# Editing a nanobody against TsaE

The target is the tRNA threonylcarbamoyladenosine biosynthesis protein TsaE from Alphaproteobacteria.

Target sequence: MSASPQPRSPSHAVIEIALPGPGDTAALAGVVAGVAGRGDVIGLSGDLGAGKTTFARAFIYARDEAAGASVHEEVPSPTFTLVQIYQCGDVPVWHFDLFRIARPEDAIELGIDEAFSTAISLIEWPERLGSLCPRDRLDIRLEMVDGGAARKARLTGHGSWAARLGRLDLHG

Starting nanobody, numbered sequentially rather than by an antibody scheme: QLQLVESGGGLVQAGGSLRLSCTASGSVASMGWFRQGPGKEREFVAVIYIFINSAYYVDSVKGRFTISRDNAKNTLYLQMNSLKSEDTAVYYCAARVSIRDNKIYWGKGTRVTVSS

Modelled complex:
């Protein structure tokens, strides 16, 4: 069932999504996890408490479950470790927290260039990468709204994600 | 199996100083300090990322605490100056052997009590 060739996507695409409770953050993470593959880079931005680690944990759990795991490895915040690696079947997930790096070059010592080529990269505080941040990426900005009672997500798809973002099954 | 042994805790007057020590039984990529005050969750204090030769501190201790390492003794230090009552906590040494290993190793903790 082949459609005619689609026109090239714009250089980026943006979707905003309401996240009334933490279960909605986890549900978004599950949808993104379902389509992510080797080489994908997903940046997670927002203030402390905005739900970045909640997203990352749910993403990793969804990958584990899709790979047939019945027991989940604990997914703590990588604020101390800066990077944590989860096998999740045959496509590893590298979970970075770059809040504490001093320079973008420090991410190379964490193995981020290896992660970009061999794995799915989940990156908290991706702005710390500066020019090292890949152009082909999904950015997810999480914000607290309603005095902290709820969240919203702004998804920005760059490169291949400009088209892929529009194909996500976010509500149905 | 990395082991971490802390020492140097005690009772000190507000405004005073203490130096904590933590000796690791083997090579590490990073070492740091966490603390848990009465009725509070464990919180980050300071870290040395050996593999990138940098240090980081939580804002509440910047300028008062200094983290350092003696490579010959495989020992991490936390020099705590200008101590405040809110610094009262059990201080835990934490370490990571490699950026490729998710495990964080923890010491048993050393108690610091800052009296007014």

Every structure and every effect on binding here is a computational prediction, not a measurement.

## 1. Positions 49, 51, 52 and 96

The binder gets asparagine in place of Tyr49, isoleucine in place of Phe51, valine in place of Ile52 and phenylalanine in place of Arg96. Tyr49 and Arg96 hydrogen-bond to the target's backbone between Thr79 and Val83, while Phe51 and Ile52 lean on its helix around Glu109.

With these edits, the binder is predicted to bind far worse, so the starting design remains the incumbent, the best so far. No reliable binding arrangement emerges. Lost backbone bonds may contribute, but no edit can be singled out.

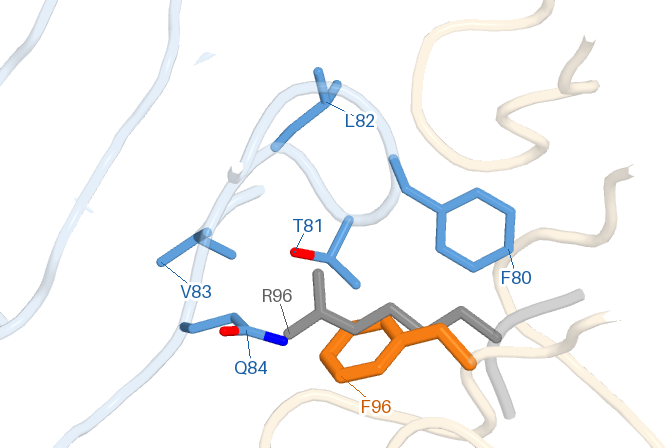
Phenylalanine (orange) in place of binder Arg96 (gray), with target residues Phe80 to Gln84 in blue. The close-ups each come from a single predicted structure, whose polar contacts are dashed; only those that persist from model to model count as bonds in the text.

## 2. Position 49

This variant has leucine in place of Tyr49, which rests against target Phe80 and Leu82 and bonds to the backbone of Thr79 and Phe80.

The modelled interface binds worse, and the incumbent stays. Leucine keeps only the Leu82 contact, though binder Phe44 now reaches target Thr79. Leucine's side chain cannot hydrogen-bond, which probably matters beside exposed backbone.

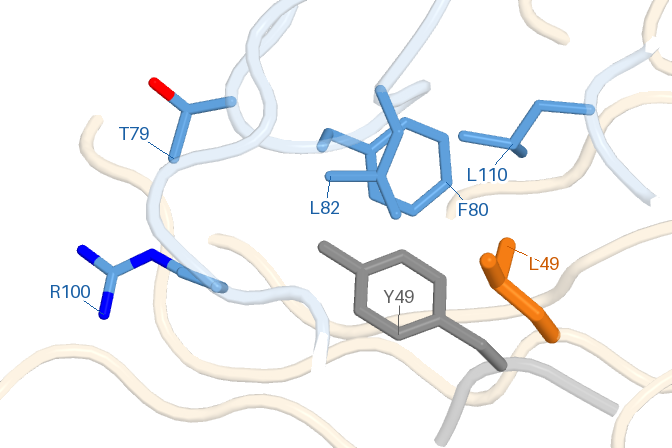
Leucine in place of Tyr49, near target Thr79, Phe80 and Leu82.

## 3. Positions 95 and 102

Arginine goes in place of Ala95, which grazes target Phe80, and threonine in place of Asn102, which touches target Gln84 and hydrogen-bonds to Glu73 and the Ile85 backbone.

Interaction is predicted to be strongly disfavoured, and both edits are dropped. The binder cannot be placed with confidence, so contacts offer no explanation.

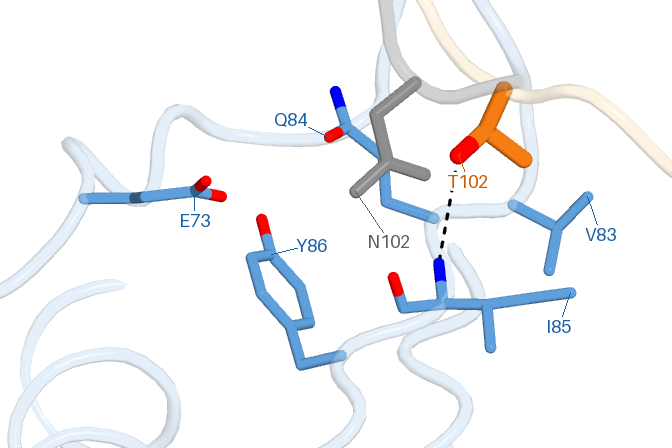
Threonine in place of Asn102, near target Glu73, Gln84 and Ile85.

## 4. Position 94

The edit is tryptophan in place of Ala94, whose small side chain sits against target Phe80.

Predicted affinity is reduced, so alanine stays. Tryptophan only brushes Phe80. Binder Phe44 gains contact with that residue, but Val47 loses it, and Tyr49 loses its bond to target Thr79. The added bulk probably unseats Phe80 from its pocket.

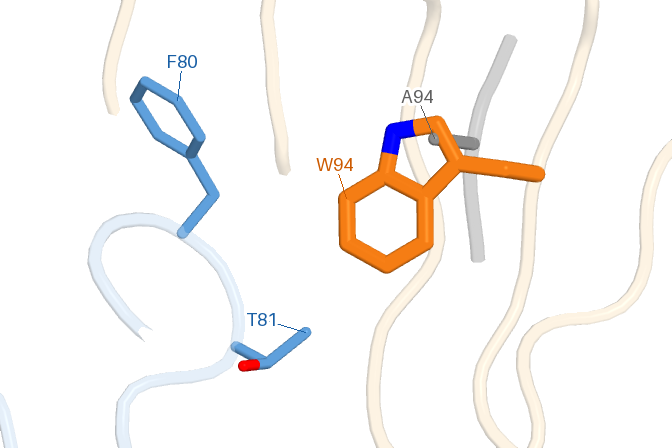
Tryptophan in place of Ala94, with target Phe80 and Thr81.

## 5. Positions 31, 32, 49 and 102

This variant puts tryptophan in place of both Met31 and Tyr49, and leucine in place of both Gly32 and Asn102. Met31 and Gly32 skim target Phe80, while Tyr49 and Asn102 bond to the target's backbone.

Put simply, the binder is expected to stick far less tightly, and the incumbent holds. No convincing complex forms. Crowding around Phe80 and lost hydrogen bonds are both plausible causes.

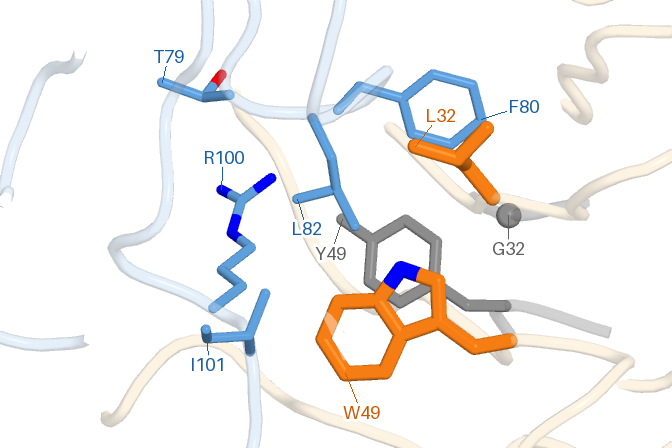
Tryptophan in place of Tyr49 and leucine in place of Gly32, laid onto the incumbent's pose near target Thr79, Phe80 and Leu82.

## 6. Position 94

Phenylalanine goes in place of Ala94, the small neighbour of target Phe80.

The computed outcome is a steep decline in binding, and the edit is discarded. The new ring does meet Phe80, but binder Val47 loses that contact, Phe44 trades target Arg100 for Phe80, and Tyr49 releases target Thr79. As with tryptophan, a large side chain seems to occupy room the target needs.

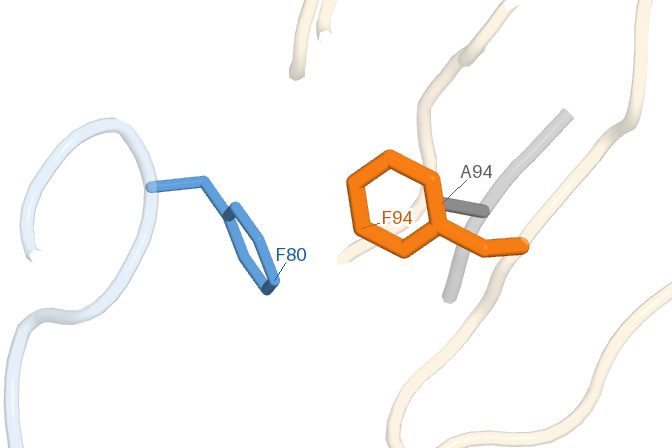
Phenylalanine in place of Ala94, beside target Phe80.

## 7. Position 51

Here the binder has lysine in place of Phe51, which lies against target Glu109 and Leu110.

With lysine there, it is predicted to bind worse, leaving the incumbent unchanged. Lysine hardly reaches Glu109, and binder Tyr49 loses its bond to target Thr79. No salt bridge forms, so the charge may bring a cost in shed water with little in return.

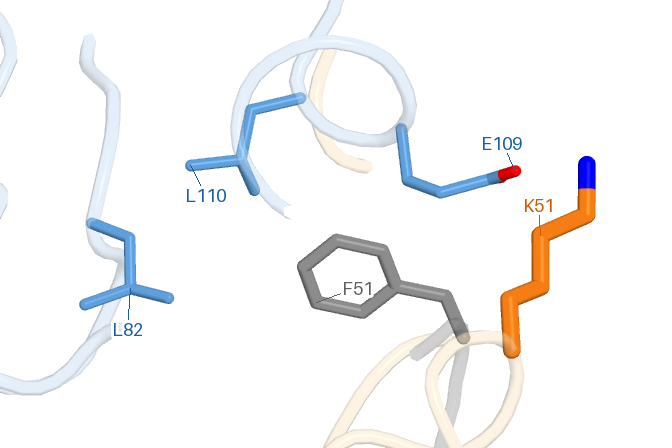
Lysine in place of Phe51, near target Leu82, Glu109 and Leu110.

## 8. Positions 47 and 49

The edits are tryptophan in place of Val47 and glutamine in place of Tyr49. Both original residues press on target Phe80, and Tyr49 also bonds to that loop's backbone.

This interface is modelled as binding far worse, and neither edit is kept. Its geometry is uncertain, though crowding the pocket while removing an aromatic wall could explain the result.

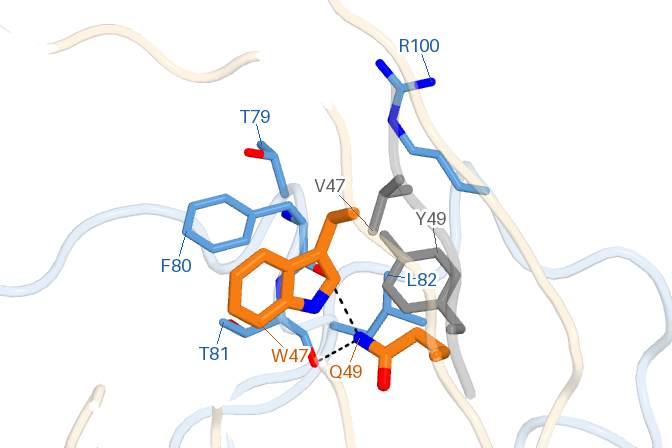
Glutamine in place of Tyr49 and tryptophan in place of Val47, around target Thr79 to Leu82.

## 9. Positions 30, 47, 102 and 104

This variant carries leucine in place of Ser30, methionine in place of Val47, histidine in place of Asn102 and tryptophan in place of Ile104. Val47 and Ile104 contact target Phe80, Ser30 grazes it, and Asn102 holds the target strand at Gln84 and Ile85.

Interaction is expected to be heavily disfavoured, so the incumbent stands. No dependable docking results. Every replacement is larger, which suggests overpacking without identifying where.

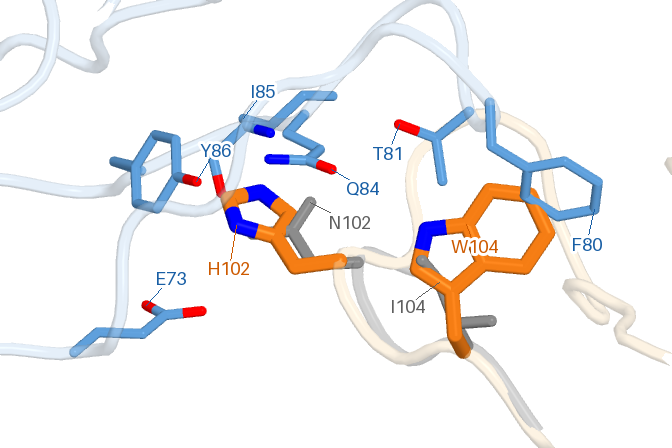
Histidine in place of Asn102 and tryptophan in place of Ile104, laid onto the incumbent's pose near target Phe80, Gln84 and Ile85.

## 10. Position 96

Tyrosine goes in place of Arg96, which lies along target Thr81 and Val83 and hydrogen-bonds to their backbone.

Computed affinity falls, and the edit is set aside. Tyrosine touches Thr81 without those bonds, and binder Tyr49 loses its bond to target Phe80. Binder Ile99 gains target Val83, Ile85 and Trp94, but this apparently cannot replace a flexible donor reaching the backbone.

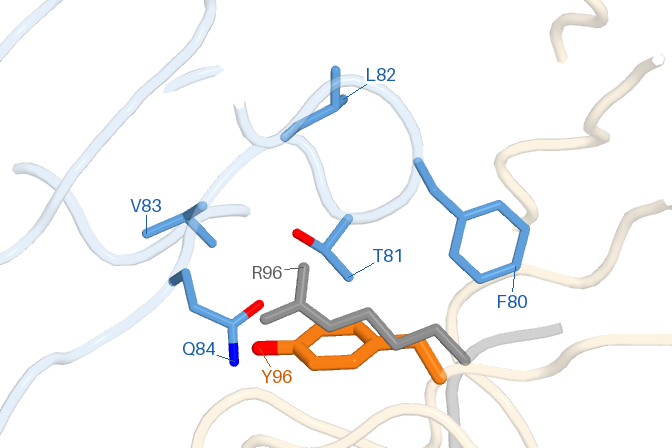
Tyrosine in place of Arg96, beside target Thr81 and Val83.

## 11. Positions 56 and 96

Aspartate in place of Tyr56 accompanies tyrosine in place of Arg96. Tyr56 rests on target Arg100, and Arg96 bonds to the backbone of target Thr81 and Val83.

In short, the pair is predicted to make the binder stick much less tightly, and is dropped. There is no trustworthy pose to inspect. The fall exceeds that with Tyr96 alone, suggesting that an opposite charge is no substitute for Tyr56's ring against the target's arginine.

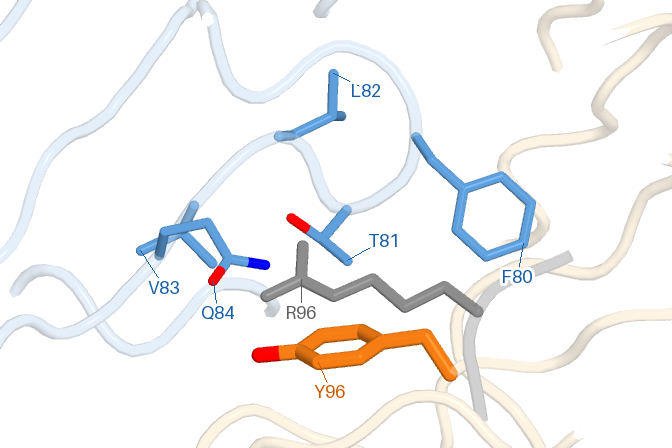
Tyrosine in place of Arg96, with target residues Phe80 to Gln84.

## 12. Position 100

The edit is tyrosine in place of the binder's own Arg100, which forms a salt bridge with target Glu114.

The predicted outcome is an improvement in binding, and this variant becomes the incumbent. Tyr100 hydrogen-bonds to Glu114 and settles against target Trp94, while binder Ile99 gains target Val83. Tyrosine probably suits this mixed patch by offering a hydroxyl to the acid and a ring to the hydrophobic surface.

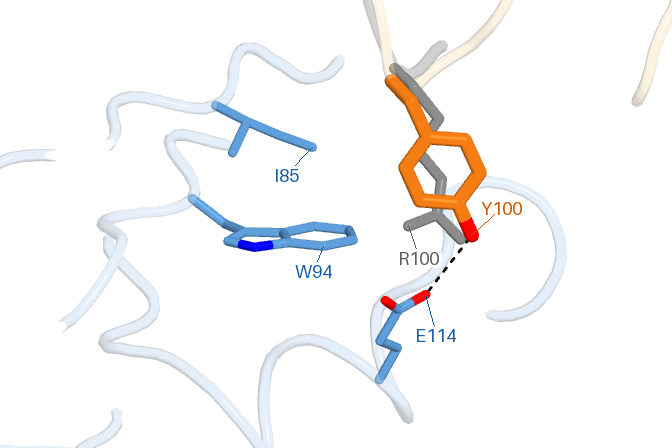
Tyrosine in place of binder Arg100, near target Ile85, Trp94 and Glu114.

## 13. Positions 51 and 96

Leucine goes in place of Phe51, which contacts target Glu109 and Leu110, and lysine in place of Arg96, which bonds to the backbone of target Thr81 and Val83.

With both edits, the binder is predicted to bind better, and they join Tyr100 in the incumbent. Leu51 only skims Glu109. Lys96 still touches Thr81 and keeps the Val83 bond, and binder Ile99 gains target Trp94. The edited residues themselves lose contacts, so the gain is not readily explained, and neither edit can take the credit alone.

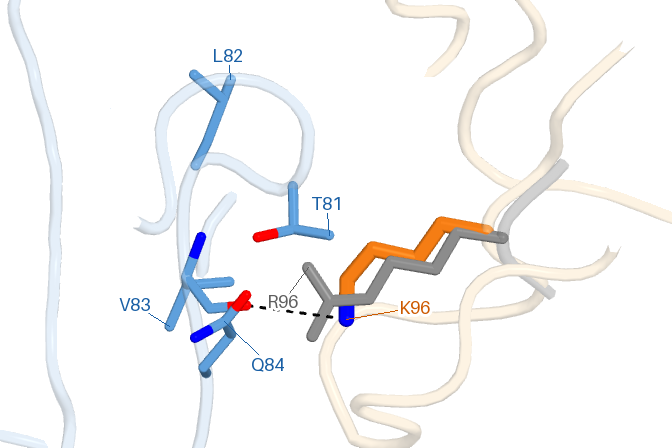
Lysine in place of Arg96, alongside target Thr81 to Gln84.

## 14. Position 54

This variant has arginine in place of Ser54, which makes no consistent contact with the target.

The modelled interface binds far worse, so the incumbent is retained. Arg54 touches target Ala102 and binder Tyr49 gains packing against target Phe80, but binder Phe44 loses target Arg100. A positive charge near that arginine, with no hydrogen bond to the target, may be costly.

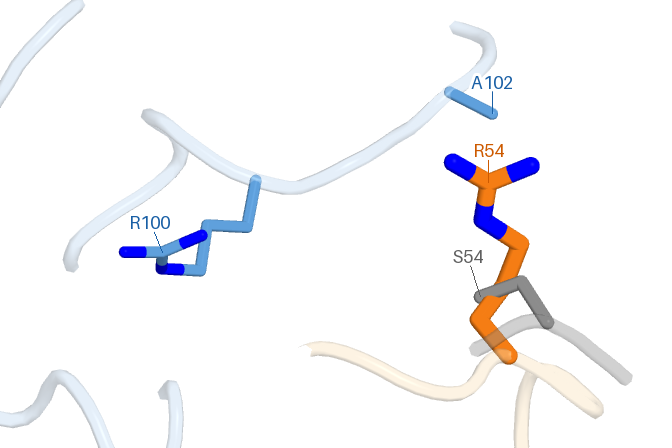
Arginine in place of Ser54, near target Arg100 and Ala102.

## 15. Positions 29, 30, 54 and 55

Arginine in place of Ser54 now comes with threonine in place of Ala29, alanine in place of Ser30 and isoleucine in place of Ala55. Ser30 brushes target Phe80, and the other original residues have no lasting target contact.

Interaction is predicted to be favoured, and all four edits enter the incumbent. Arg54 again touches target Ala102, but now also hydrogen-bonds to the backbone of target Arg100. Binder Tyr49 and Leu51 gain packing against target Phe80 and Glu109, respectively. Thr29, Ala30 and Ile55 make no steady contact, so they may act indirectly, perhaps by positioning the arginine.

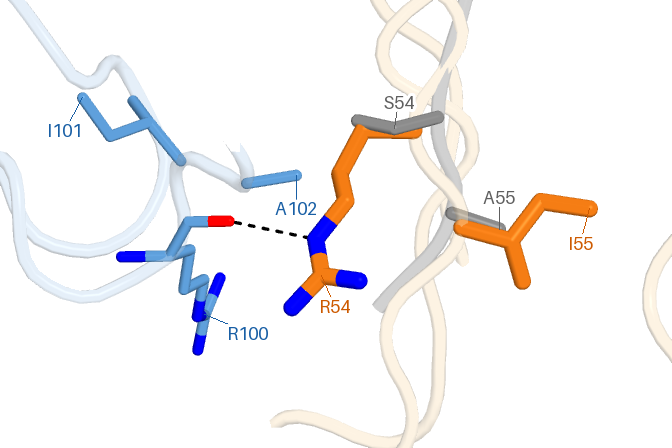
Arginine in place of Ser54 and isoleucine in place of Ala55, beside target Arg100 to Ala102.

## 16. Positions 56, 94, 99 and 100

The edits are leucine in place of Tyr56, serine in place of Ala94, valine in place of Ile99 and arginine in place of Tyr100. Tyr56 meets target Arg100, and Ala94 meets target Phe80. Ile99 and Tyr100 together cover target Val83, Ile85, Trp94, Leu110 and Glu114.

Predicted affinity drops sharply, and the incumbent stays. The binder finds no well-defined position. Each edit trims nonpolar surface or adds polarity, so weakened packing is a plausible shared cause.

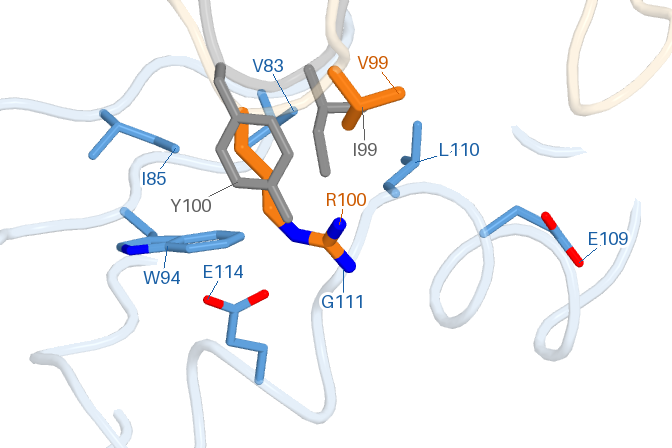
Valine in place of Ile99 and arginine in place of Tyr100, near target Val83, Trp94, Leu110 and Glu114.

## The resulting design

The best design is variant 15, predicted to bind far better than the start, with a confidently modelled interface. It carries Thr29, Ala30, Leu51, Arg54, Ile55, Lys96 and Tyr100.

Final sequence: QLQLVESGGGLVQAGGSLRLSCTASGSVTAMGWFRQGPGKEREFVAVIYILINRIYYVDSVKGRFTISRDNAKNTLYLQMNSLKSEDTAVYYCAAKVSIYDNKIYWGKGTRVTVSS

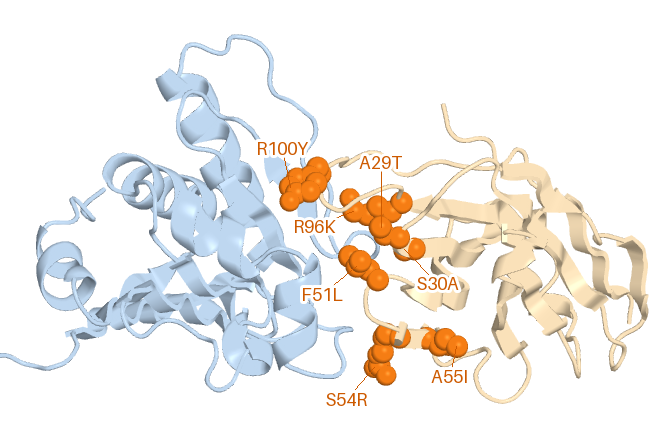
The final complex, with the target pale blue, the binder pale orange and side chains that differ from the start as orange spheres.

## What TsaE wants from a binder

The predictions favour a hydrophobic pocket for target Phe80, lined by binder Phe34, Phe44, Val47, Tyr49, Ala94 and Ile104. Position 94 does best as a small alanine.

Around that pocket, they favour side chains that hydrogen-bond to the target's backbone: tyrosine at 49, a long, flexible lysine or arginine at 96, and asparagine at 102. Binder Ile99 and Tyr100 suit the hydrophobic patch around target Trp94, with the tyrosine also bonding to Glu114. Nonpolar residues at 51 and 52 rest on the target helix at Glu109, and Tyr56 supplies a ring for target Arg100.

The predictions disfavour large rings at 94, replacing Tyr49, an aromatic at 96 and lysine at 51. Arginine at 54 depends on context: it is strongly disfavoured alone, yet belongs to the best design alongside the edits at 29, 30 and 55.